# Changes to a nanobody against a Rhodocyclales DUF302 protein

The target was a DUF302 domain-containing protein from Rhodocyclales.

Target sequence: MAGTGTRAADDIVVRELHPLAYADARAALLDAFVDEGLAPPAVSPFGDMLVRTAPDLGHRADFYGEAEIFSFCSAQVSGRMIAEDVRNIALCPMTVALYTLPSQPRTVFLATRPPALKSPAGEFARALLRRITGRTADNAGLTQ

Starting nanobody, numbered sequentially rather than by an antibody scheme: EVQLVESGGGLVQAGGSLRLSCVASGITLDSDNVAWYRQPPGNERDWVATIVEGEPVYADSVKGRFTVSRDNAKNTLYLQMNSLEPEDTATYYCWDWKLKIWGQGTLVTVSS

Here is the predicted structure of the unmutated complex.
């Protein structure tokens, strides 16, 4: 089933892209950062880290098929947040997690945690995250 | 000189309506940069409403009762306030985040 969904978990928002290969979703996401005029994100290879550490730490290695965390800042959004309250530096950078589940290899999940900030800057931050995930779906050919 | 000037405040009974105006002078108003705030007596300023990329957004306490809009020809941001409650009593301000300026404020008093 093609579609997007928001999970009931508090502040985590998940968008599902189906059918799609992880590499194609990854390319679509990177294009979305370019489309938004953002600097390339820092990438944390989370899935590889879990596989590498599983024998030593005694945890499962098979939570994800692929999993990466993309960290980024927007000068416009960060500037708004800091102008409201300098403590909002703790809300930067924002992240997009991209992952697959072993049971659903043709579904790619985009997970974000939009700031809960009840302010104009919070609204701009949430709008940016929606645009990034929406552009990713568009770039992957999945918004019709 | 760059200024934001609020007007339209006054005394109104609960359930009533008021329309506030924020007029920009010395610049062209950019609604992405300008927001409505309010300061209740003895309290800090709270965000009320803004326009984000053409879409109005509101604080939870005013959703459904307040409407923010703009008139580019008049270089003005409006706040239509309906179904006013005594808790809406405050001085209402415009804030431009890019220029770091506040207006002088306009007082709204809602009586029971």
């Amino acid at each position: 089933m093609a579609g997007t969904g928001t999970r009931a978990a508090d502040d985590i928002v998940v968008r599902e892209l189906h059918p799609l290969a992880y590499a194609d979703a990854r390319a679509a996401l990177l294009d979305a950062f370019v489309d938004e005029g953002l600097a390339p994100p820092a990438v944390s290879p989370f899935g590889d880290m879990l596989v590498r550490t599983a024998p030593d730490l005694g945890h499962r290695a098979d939570f994800y098929g692929e999993a990466e965390i993309f960290s980024f800042c927007s000068a416009q959004v960060s500037g708004r947040m800091i102008a409201e309250d300098v403590r909002n530096i703790a809300l930067c950078p924002m992240t997009v997690a991209l992952y697959t589940l072993p049971s659903q290899p043709r579904t790619v999940f985009l997970a974000t945690r939009p700031p809960a900030l009840k302010s104009p800057a919070g609204e701009f931050a949430r709008a940016l995250l929606r645009r990034i995930t929406g552009r990713t779906a568009d770039n992957a050919g999945l918004t019709q | 000189e760059v200024q934001l000037v609020e007007s339209g405040g006054g005394l109104v009974q609960a359930g009533g309506s008021l329309r506030l105006s924020c007029v920009a002078s010395g610049i062209t108003l950019d609604s992405d940069n300008v927001a409505w705030y309010r300061q209740p007596p003895g309290n800090e300023r709270d965000w009320v409403a803004t326009i984000v990329e053409g879409e109005p957004v509101y604080a939870d306490s005013v959703k459904g009762r307040f409407t923010v809009s703009r008139d580019n020809a008049k270089n003005t941001l409006y706040l239509q306030m309906n179904s006013l409650e005594p808790e809406d009593t405050a001085t209402y301000y415009c804030w431009d985040w890019k220029l770091k300026i506040w207006g002088q404020g306009t007082l709204v008093t809602v009586s029971s």

All structures and binding outcomes described here were computed, not measured.

## Thr50→Val/Trp97→Ile

Thr50→Val/Trp97→Ile was a poorer predicted binder than the starting design, which remained the reference. The nanobody's Thr50, in CDR2, had rested on target Pro120, while Trp97, in CDR3, lay against target Gly79 and Arg80. Isoleucine offers much less surface than an indole, but the variant could not be placed reliably, so the cause stayed unclear.

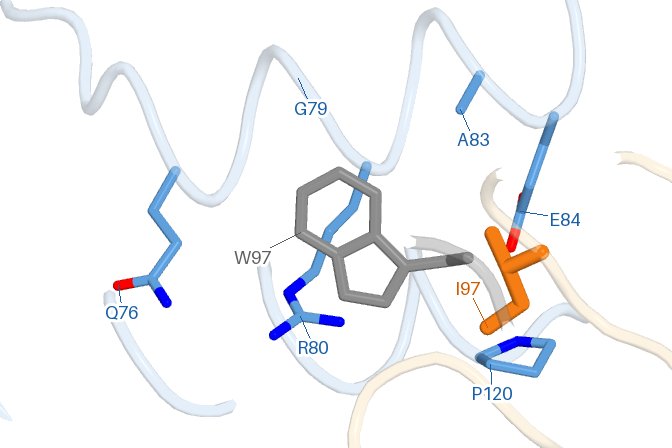
Trp97→Ile near target Gly79, Arg80 and Pro120, with the old side chain gray, the new one orange and target residues blue. Each close-up shows one of several predicted models, with close polar atoms joined by dashes; the text follows the consensus of the predictions, so the two can differ.

## Thr50→Val/Leu99→Arg

With Thr50→Val/Leu99→Arg, predicted binding was weaker. The CDR3 residue Leu99 had no consistent partner on the target, and no dependable binding mode emerged for the variant. The contacts did not explain the decline.

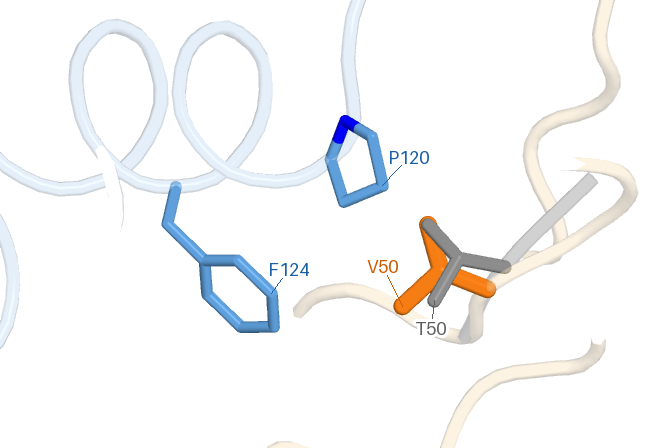
Thr50→Val beside target Pro120 and Phe124.

## Thr50→Val/Lys98→Asp

Thr50→Val/Lys98→Asp came out ahead in the prediction and became the reference. Val50 kept the contact with target Pro120 and added Phe124, nonpolar neighbours that plausibly suit a methyl in place of a hydroxyl. Neither lysine nor aspartate at CDR3 position 98 touched the target steadily, though the charge reversal may have eased the approach to target Arg80.

The nanobody's Trp97 also reached Pro120 and Phe124, and its Glu53 met target Ala127, while Asp32 and Tyr37 lost their contacts. Since Val50 had also appeared in both poorer variants, it was no guarantee of a gain.

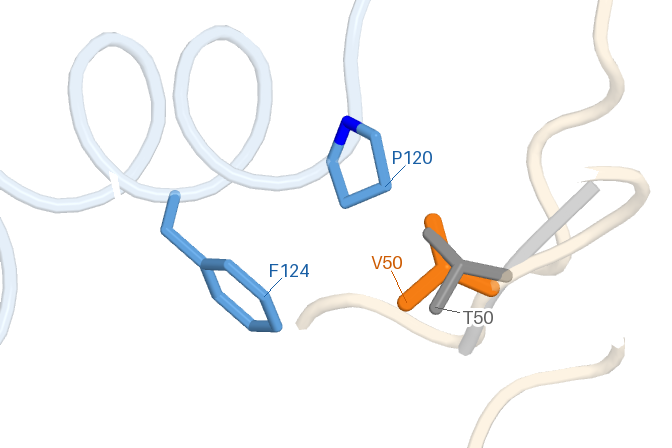
Thr50→Val with the rings of target Pro120 and Phe124.

## Val50→Thr/Leu99→Arg

Predicted affinity fell sharply with Val50→Thr/Leu99→Arg. The variant put a hydroxyl back where valine had met target Pro120 and Phe124, and its position on the target was uncertain. Arg99 had now accompanied a decline with either residue at 50, suggesting that added positive charge in CDR3 was unwelcome, although it was never tested alone.

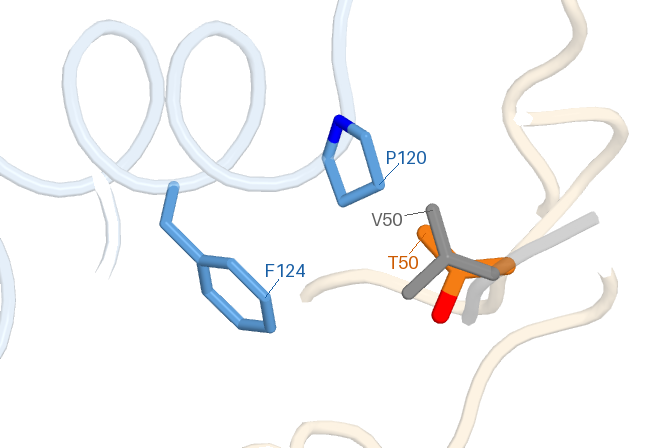
Val50→Thr next to target Pro120 and Phe124.

## Val52→Ile/Glu53→Asp

Val52→Ile/Glu53→Asp left predicted binding essentially unchanged, and neither change was kept. In CDR2, Ile52 lay against target Glu123 and Phe124 just as valine had. The shorter Asp53 no longer reached target Ala127 but preserved the salt bridge to Arg131. Both changes conserved the existing chemistry, which probably explains the tie.

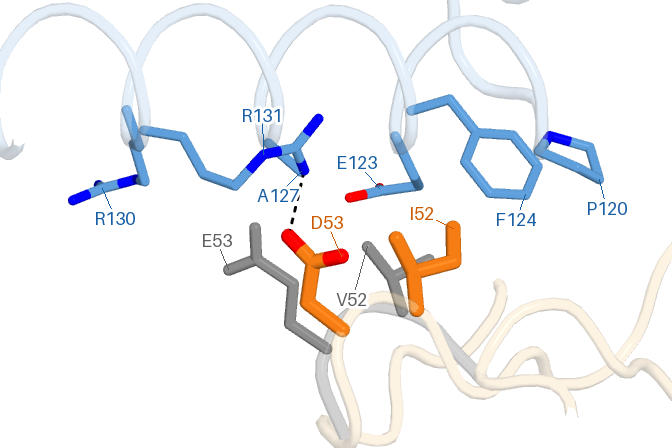
Val52→Ile/Glu53→Asp with target Glu123, Phe124, Ala127 and Arg131.

## Glu53→Pro/Trp97→Leu

The Glu53→Pro/Trp97→Leu variant was predicted to bind much worse. Proline removed the carboxylate that had paired with target Arg131 and would also constrain the CDR2 backbone. Leucine replaced an indole that had spanned target Arg80, Pro120 and Phe124. With no trustworthy model of the complex, this variant alone could not separate the effects.

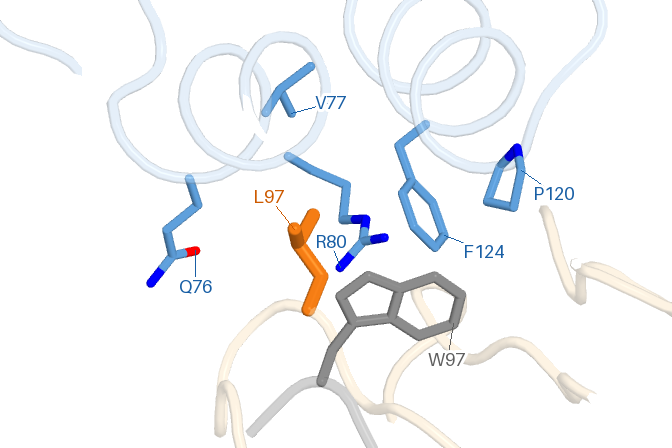
Trp97→Leu among target Arg80, Pro120 and Phe124.

## Glu53→Asp/Trp97→Leu

Predicted affinity rose with Glu53→Asp/Trp97→Leu, and both changes were carried forward. Asp53 held the salt bridge to target Arg131, and Leu97 packed against target Arg80 and Phe124. The smaller side chain may have let the nanobody settle closer, since its Asp32 regained Phe124, Tyr37 regained Pro120, and Lys100 reached target Ala83.

This variant differed from the preceding one only at position 53. Aspartate was therefore strongly preferred to proline, presumably for its charge, its backbone freedom or both.

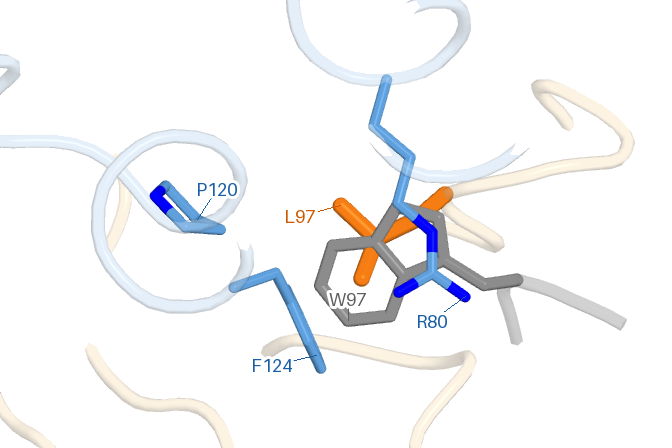
Trp97→Leu alongside target Arg80, Pro120 and Phe124.

## Asp98→Gln/Lys100→Tyr

Asp98→Gln/Lys100→Tyr came out far behind in the prediction. In the current reference, the nanobody's Asp98 formed a salt bridge with target Arg80, whereas neutral Gln98 only grazed Gln76 and Arg80. Tyr100 kept the contact with target Ala83 and hydrogen-bonded to the backbone of Gly79, and the nanobody's Asn33 gained a hydrogen bond to Arg80. These additions apparently could not replace the ion pair.

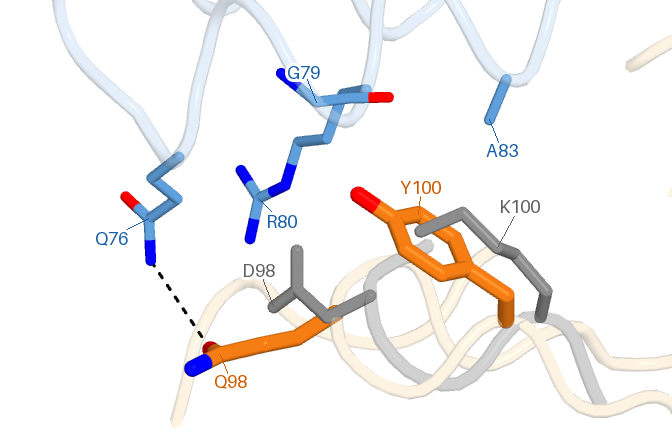
Asp98→Gln/Lys100→Tyr with target Gln76, Gly79, Arg80 and Ala83.

## Val50→Gly/Val52→Leu

Val50→Gly/Val52→Leu made a far poorer predicted binder. Together the CDR2 valines had covered target Pro120, Glu123 and Phe124. Glycine would leave a gap in that cover, and leucine branches farther from the backbone than valine or isoleucine. Either might spoil the fit, but the variant had no well-defined placement to show it.

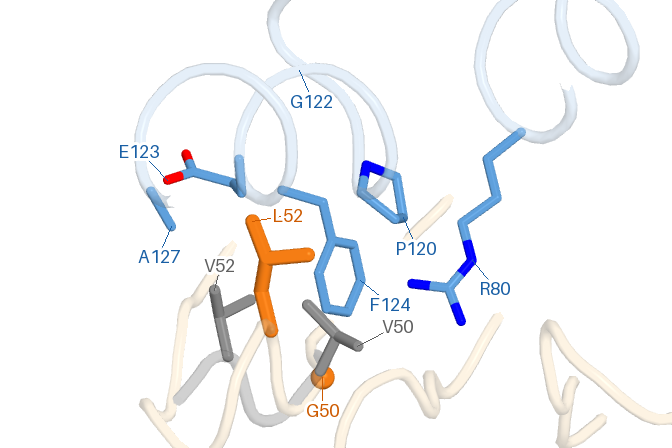
Val50→Gly/Val52→Leu superposed on the reference pose, with target Pro120, Glu123 and Phe124.

## Asp32→Thr/Leu97→Ile

For Asp32→Thr/Leu97→Ile, predicted binding was weaker. In CDR1, Thr32 lost the contact that aspartate had made with target Phe124, although neighbouring Asn33 picked up the ring. Ile97 still touched target Arg80 but no longer Phe124. Both variants containing Ile97 had fallen behind, hinting that leucine's shape served this spot better.

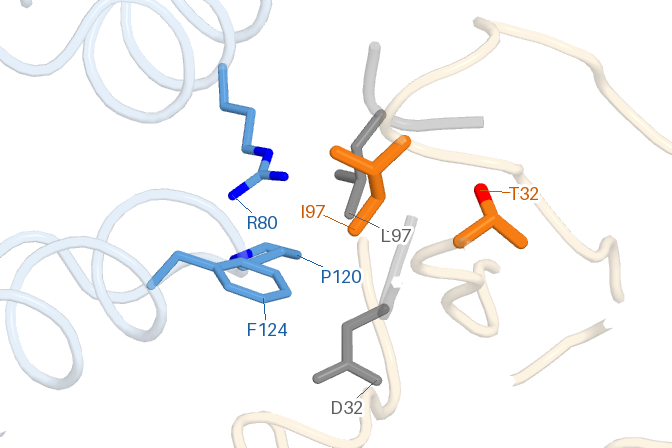
Asp32→Thr/Leu97→Ile near target Arg80, Pro120 and Phe124.

## Val50→Ile/Val52→Lys

Val50→Ile/Val52→Lys lowered predicted affinity steeply. Lysine might in principle pair with target Glu123, but the nanobody's Val52 had also rested on Phe124, a poor neighbour for a charge. Ile50 added bulk where valine had met target Pro120 and Phe124. The modelled complex was unreliable, so crowding and a buried charge were only possible explanations.

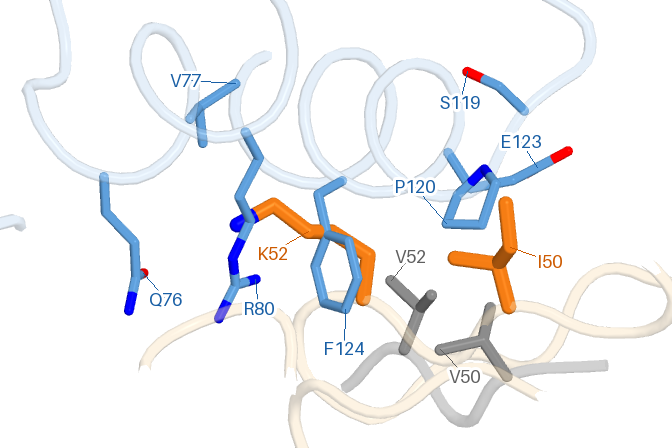
Val50→Ile/Val52→Lys overlaid on the reference pose, with target Pro120, Glu123 and Phe124.

## Val50→Thr/Val57→Phe

Val50→Thr/Val57→Phe was about level with the reference in predicted binding and was not adopted. The nanobody, however, docked differently. Its Val50 had lain on target Pro120 and Phe124, and Val57, also in CDR2, on target Glu123. Now Thr50 hydrogen-bonded to target Asp62, and Phe57 lay against target Gly58, His59 and Arg60. The tie thus did not show that the original site tolerated these changes.

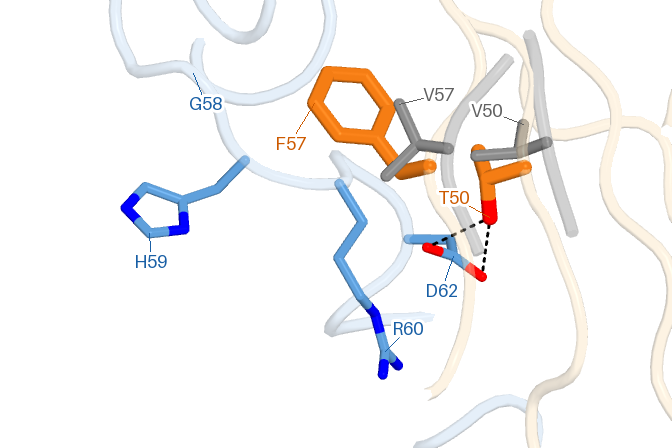
Val50→Thr/Val57→Phe with the reference binder laid onto the variant's pose, near target Gly58, His59, Arg60 and Asp62.

## Asp32→Glu/Asn33→Ile

With Asp32→Glu/Asn33→Ile, the nanobody was predicted to bind far worse. Its Asp32 had touched target Phe124, and Asn33 had only brushed target Arg80. A longer acid beside a branched hydrophobe may have disturbed CDR1, but no convincing complex emerged, and those modest contacts did not explain so large a drop.

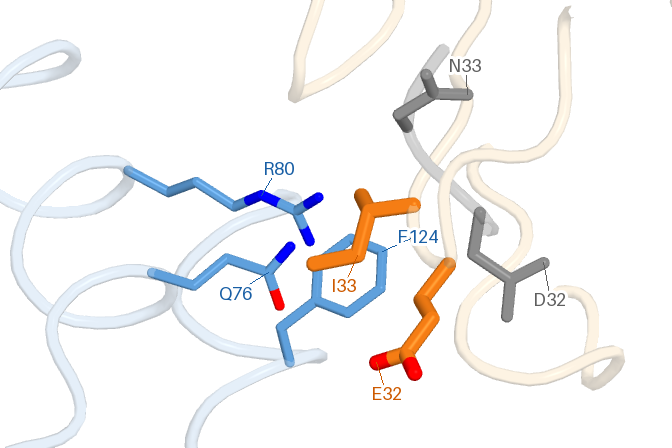
Asp32→Glu/Asn33→Ile superposed on the reference pose, with target Gln76, Arg80 and Phe124.

## Val52→Glu/Asp53→Trp

Predicted binding was much weaker for Val52→Glu/Asp53→Trp. Glu52 would bring a negative charge to where valine had touched target Glu123 and Phe124, and Trp53 could not form the salt bridge to target Arg131. Both looked chemically mismatched, though the variant's orientation was too uncertain to confirm either explanation.

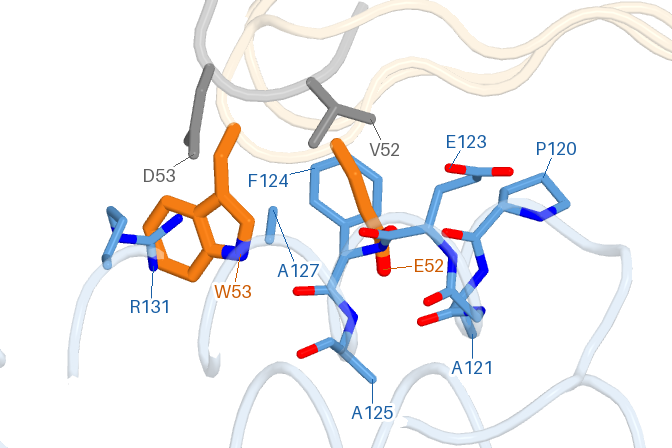
Val52→Glu/Asp53→Trp overlaid on the reference pose, with target Glu123, Phe124 and Arg131.

## Asp32→Ala/Asp98→Pro

Asp32→Ala/Asp98→Pro fell well behind in the prediction and could not be docked with confidence. Alanine shortened the CDR1 side chain that had met target Phe124, while proline removed the CDR3 partner of target Arg80 and would stiffen that loop. As with Gln98, the missing salt bridge was a plausible contributor.

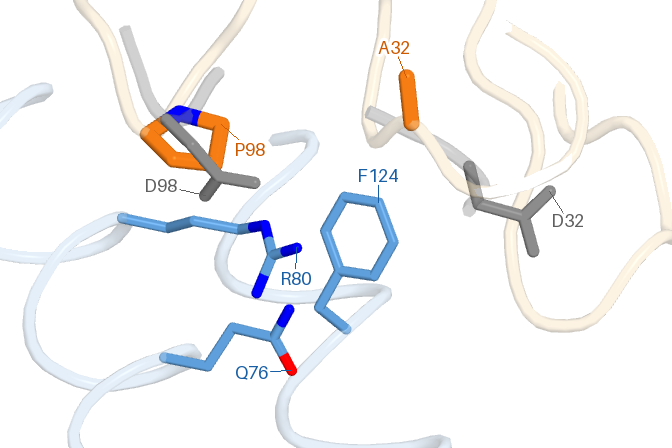
Asp32→Ala/Asp98→Pro beside target Gln76, Arg80 and Phe124.

## Asn33→Pro/Val57→Arg

Asn33→Pro/Val57→Arg was a better predicted binder and became the reference. Arg57 kept valine's packing against target Glu123 and added a salt bridge to it, despite lying near the like charge of target Arg130. Pro33 exchanged asparagine's glancing contact with target Arg80 for packing on Phe124, a natural partner for its nonpolar ring. The nanobody's Asp32 left Phe124, and its Ala35 met target Pro120. Either change could have contributed to the gain.

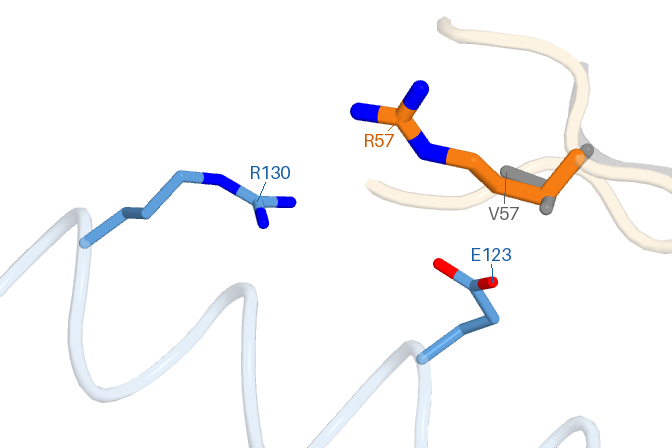
Val57→Arg with target Glu123 and Arg130.

## Asp53→Ser/Arg57→Met

Predicted affinity dropped heavily with Asp53→Ser/Arg57→Met. Ser53 made only marginal contact with target Arg131, and Met57 still lay against target Glu123 but had no charge to pair with it. The nanobody's Val50 also lost target Phe124. Removing the repulsion near target Arg130 apparently did not make up for the lost CDR2 salt bridges.

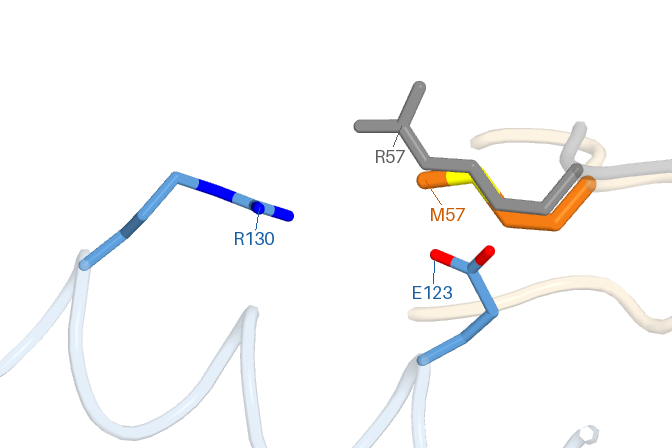
Arg57→Met near target Glu123 and Arg130.

## Ala35→Val/Asp98→Tyr

The Ala35→Val/Asp98→Tyr variant was a much poorer predicted binder. Val35, in CDR1, touched target Pro120 as alanine had, while Tyr98 replaced the salt bridge to target Arg80 with packing on Gln76 and Arg80. The nanobody's Tyr37 and Leu97 lost Pro120, and Lys100 lost target Ala83. The added bulk may have pushed the surfaces apart, compounding the loss of charge.

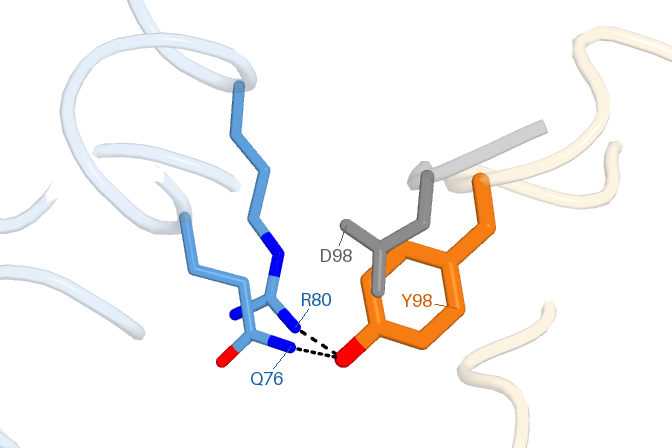
Asp98→Tyr beside target Gln76 and Arg80.

## The resulting design and the target's preferences

The best design overall carried Asn33→Pro/Thr50→Val/Glu53→Asp/Val57→Arg/Trp97→Leu/Lys98→Asp. Its predicted binding was far stronger than that of the starting nanobody, and its interface was modelled with confidence.

Final sequence: EVQLVESGGGLVQAGGSLRLSCVASGITLDSDPVAWYRQPPGNERDWVAVIVDGEPRYADSVKGRFTVSRDNAKNTLYLQMNSLEPEDTATYYCWDLDLKIWGQGTLVTVSS

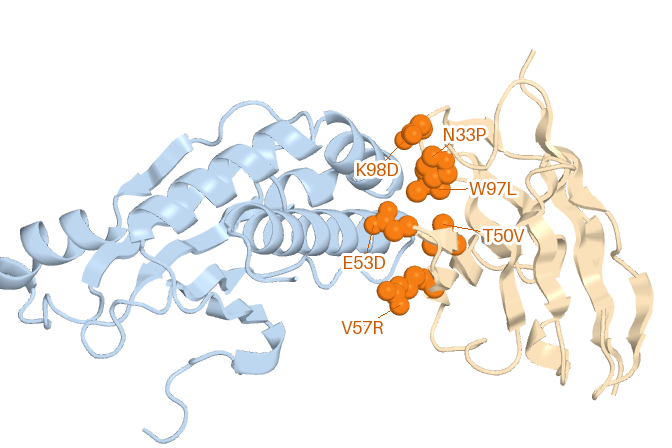
The whole final complex, with the target pale blue, the binder pale orange and side chains differing from the start as orange spheres.

The predictions favored compact nonpolar side chains around Pro120 and Phe124 on one target helix. The nanobody's Pro33, Ala35, Val50, Val52 and Leu97 supplied these, and isoleucine appeared tolerable at 52. Framework residues Tyr37 and Trp47 also covered Pro120, with Trp47 hydrogen-bonding to the backbone of target Lys118 in the adjoining loop.

Around that core, the predictions favored complementary charges: nanobody Asp53 against target Arg131, Asp98 against target Arg80, and Arg57 against target Glu123. Glutamate also served at 53, and the framework's Asp60, never varied, paired with target Lys118.

Because changes always came in pairs, individual preferences remain inferences. The predictions argued most consistently against giving up the acids at nanobody positions 53 and 98, even for new packing or hydrogen bonds. They also disfavored variants with a charge at 52, glycine or isoleucine at 50, isoleucine at 97, arginine at 99 or a replacement for Asp32.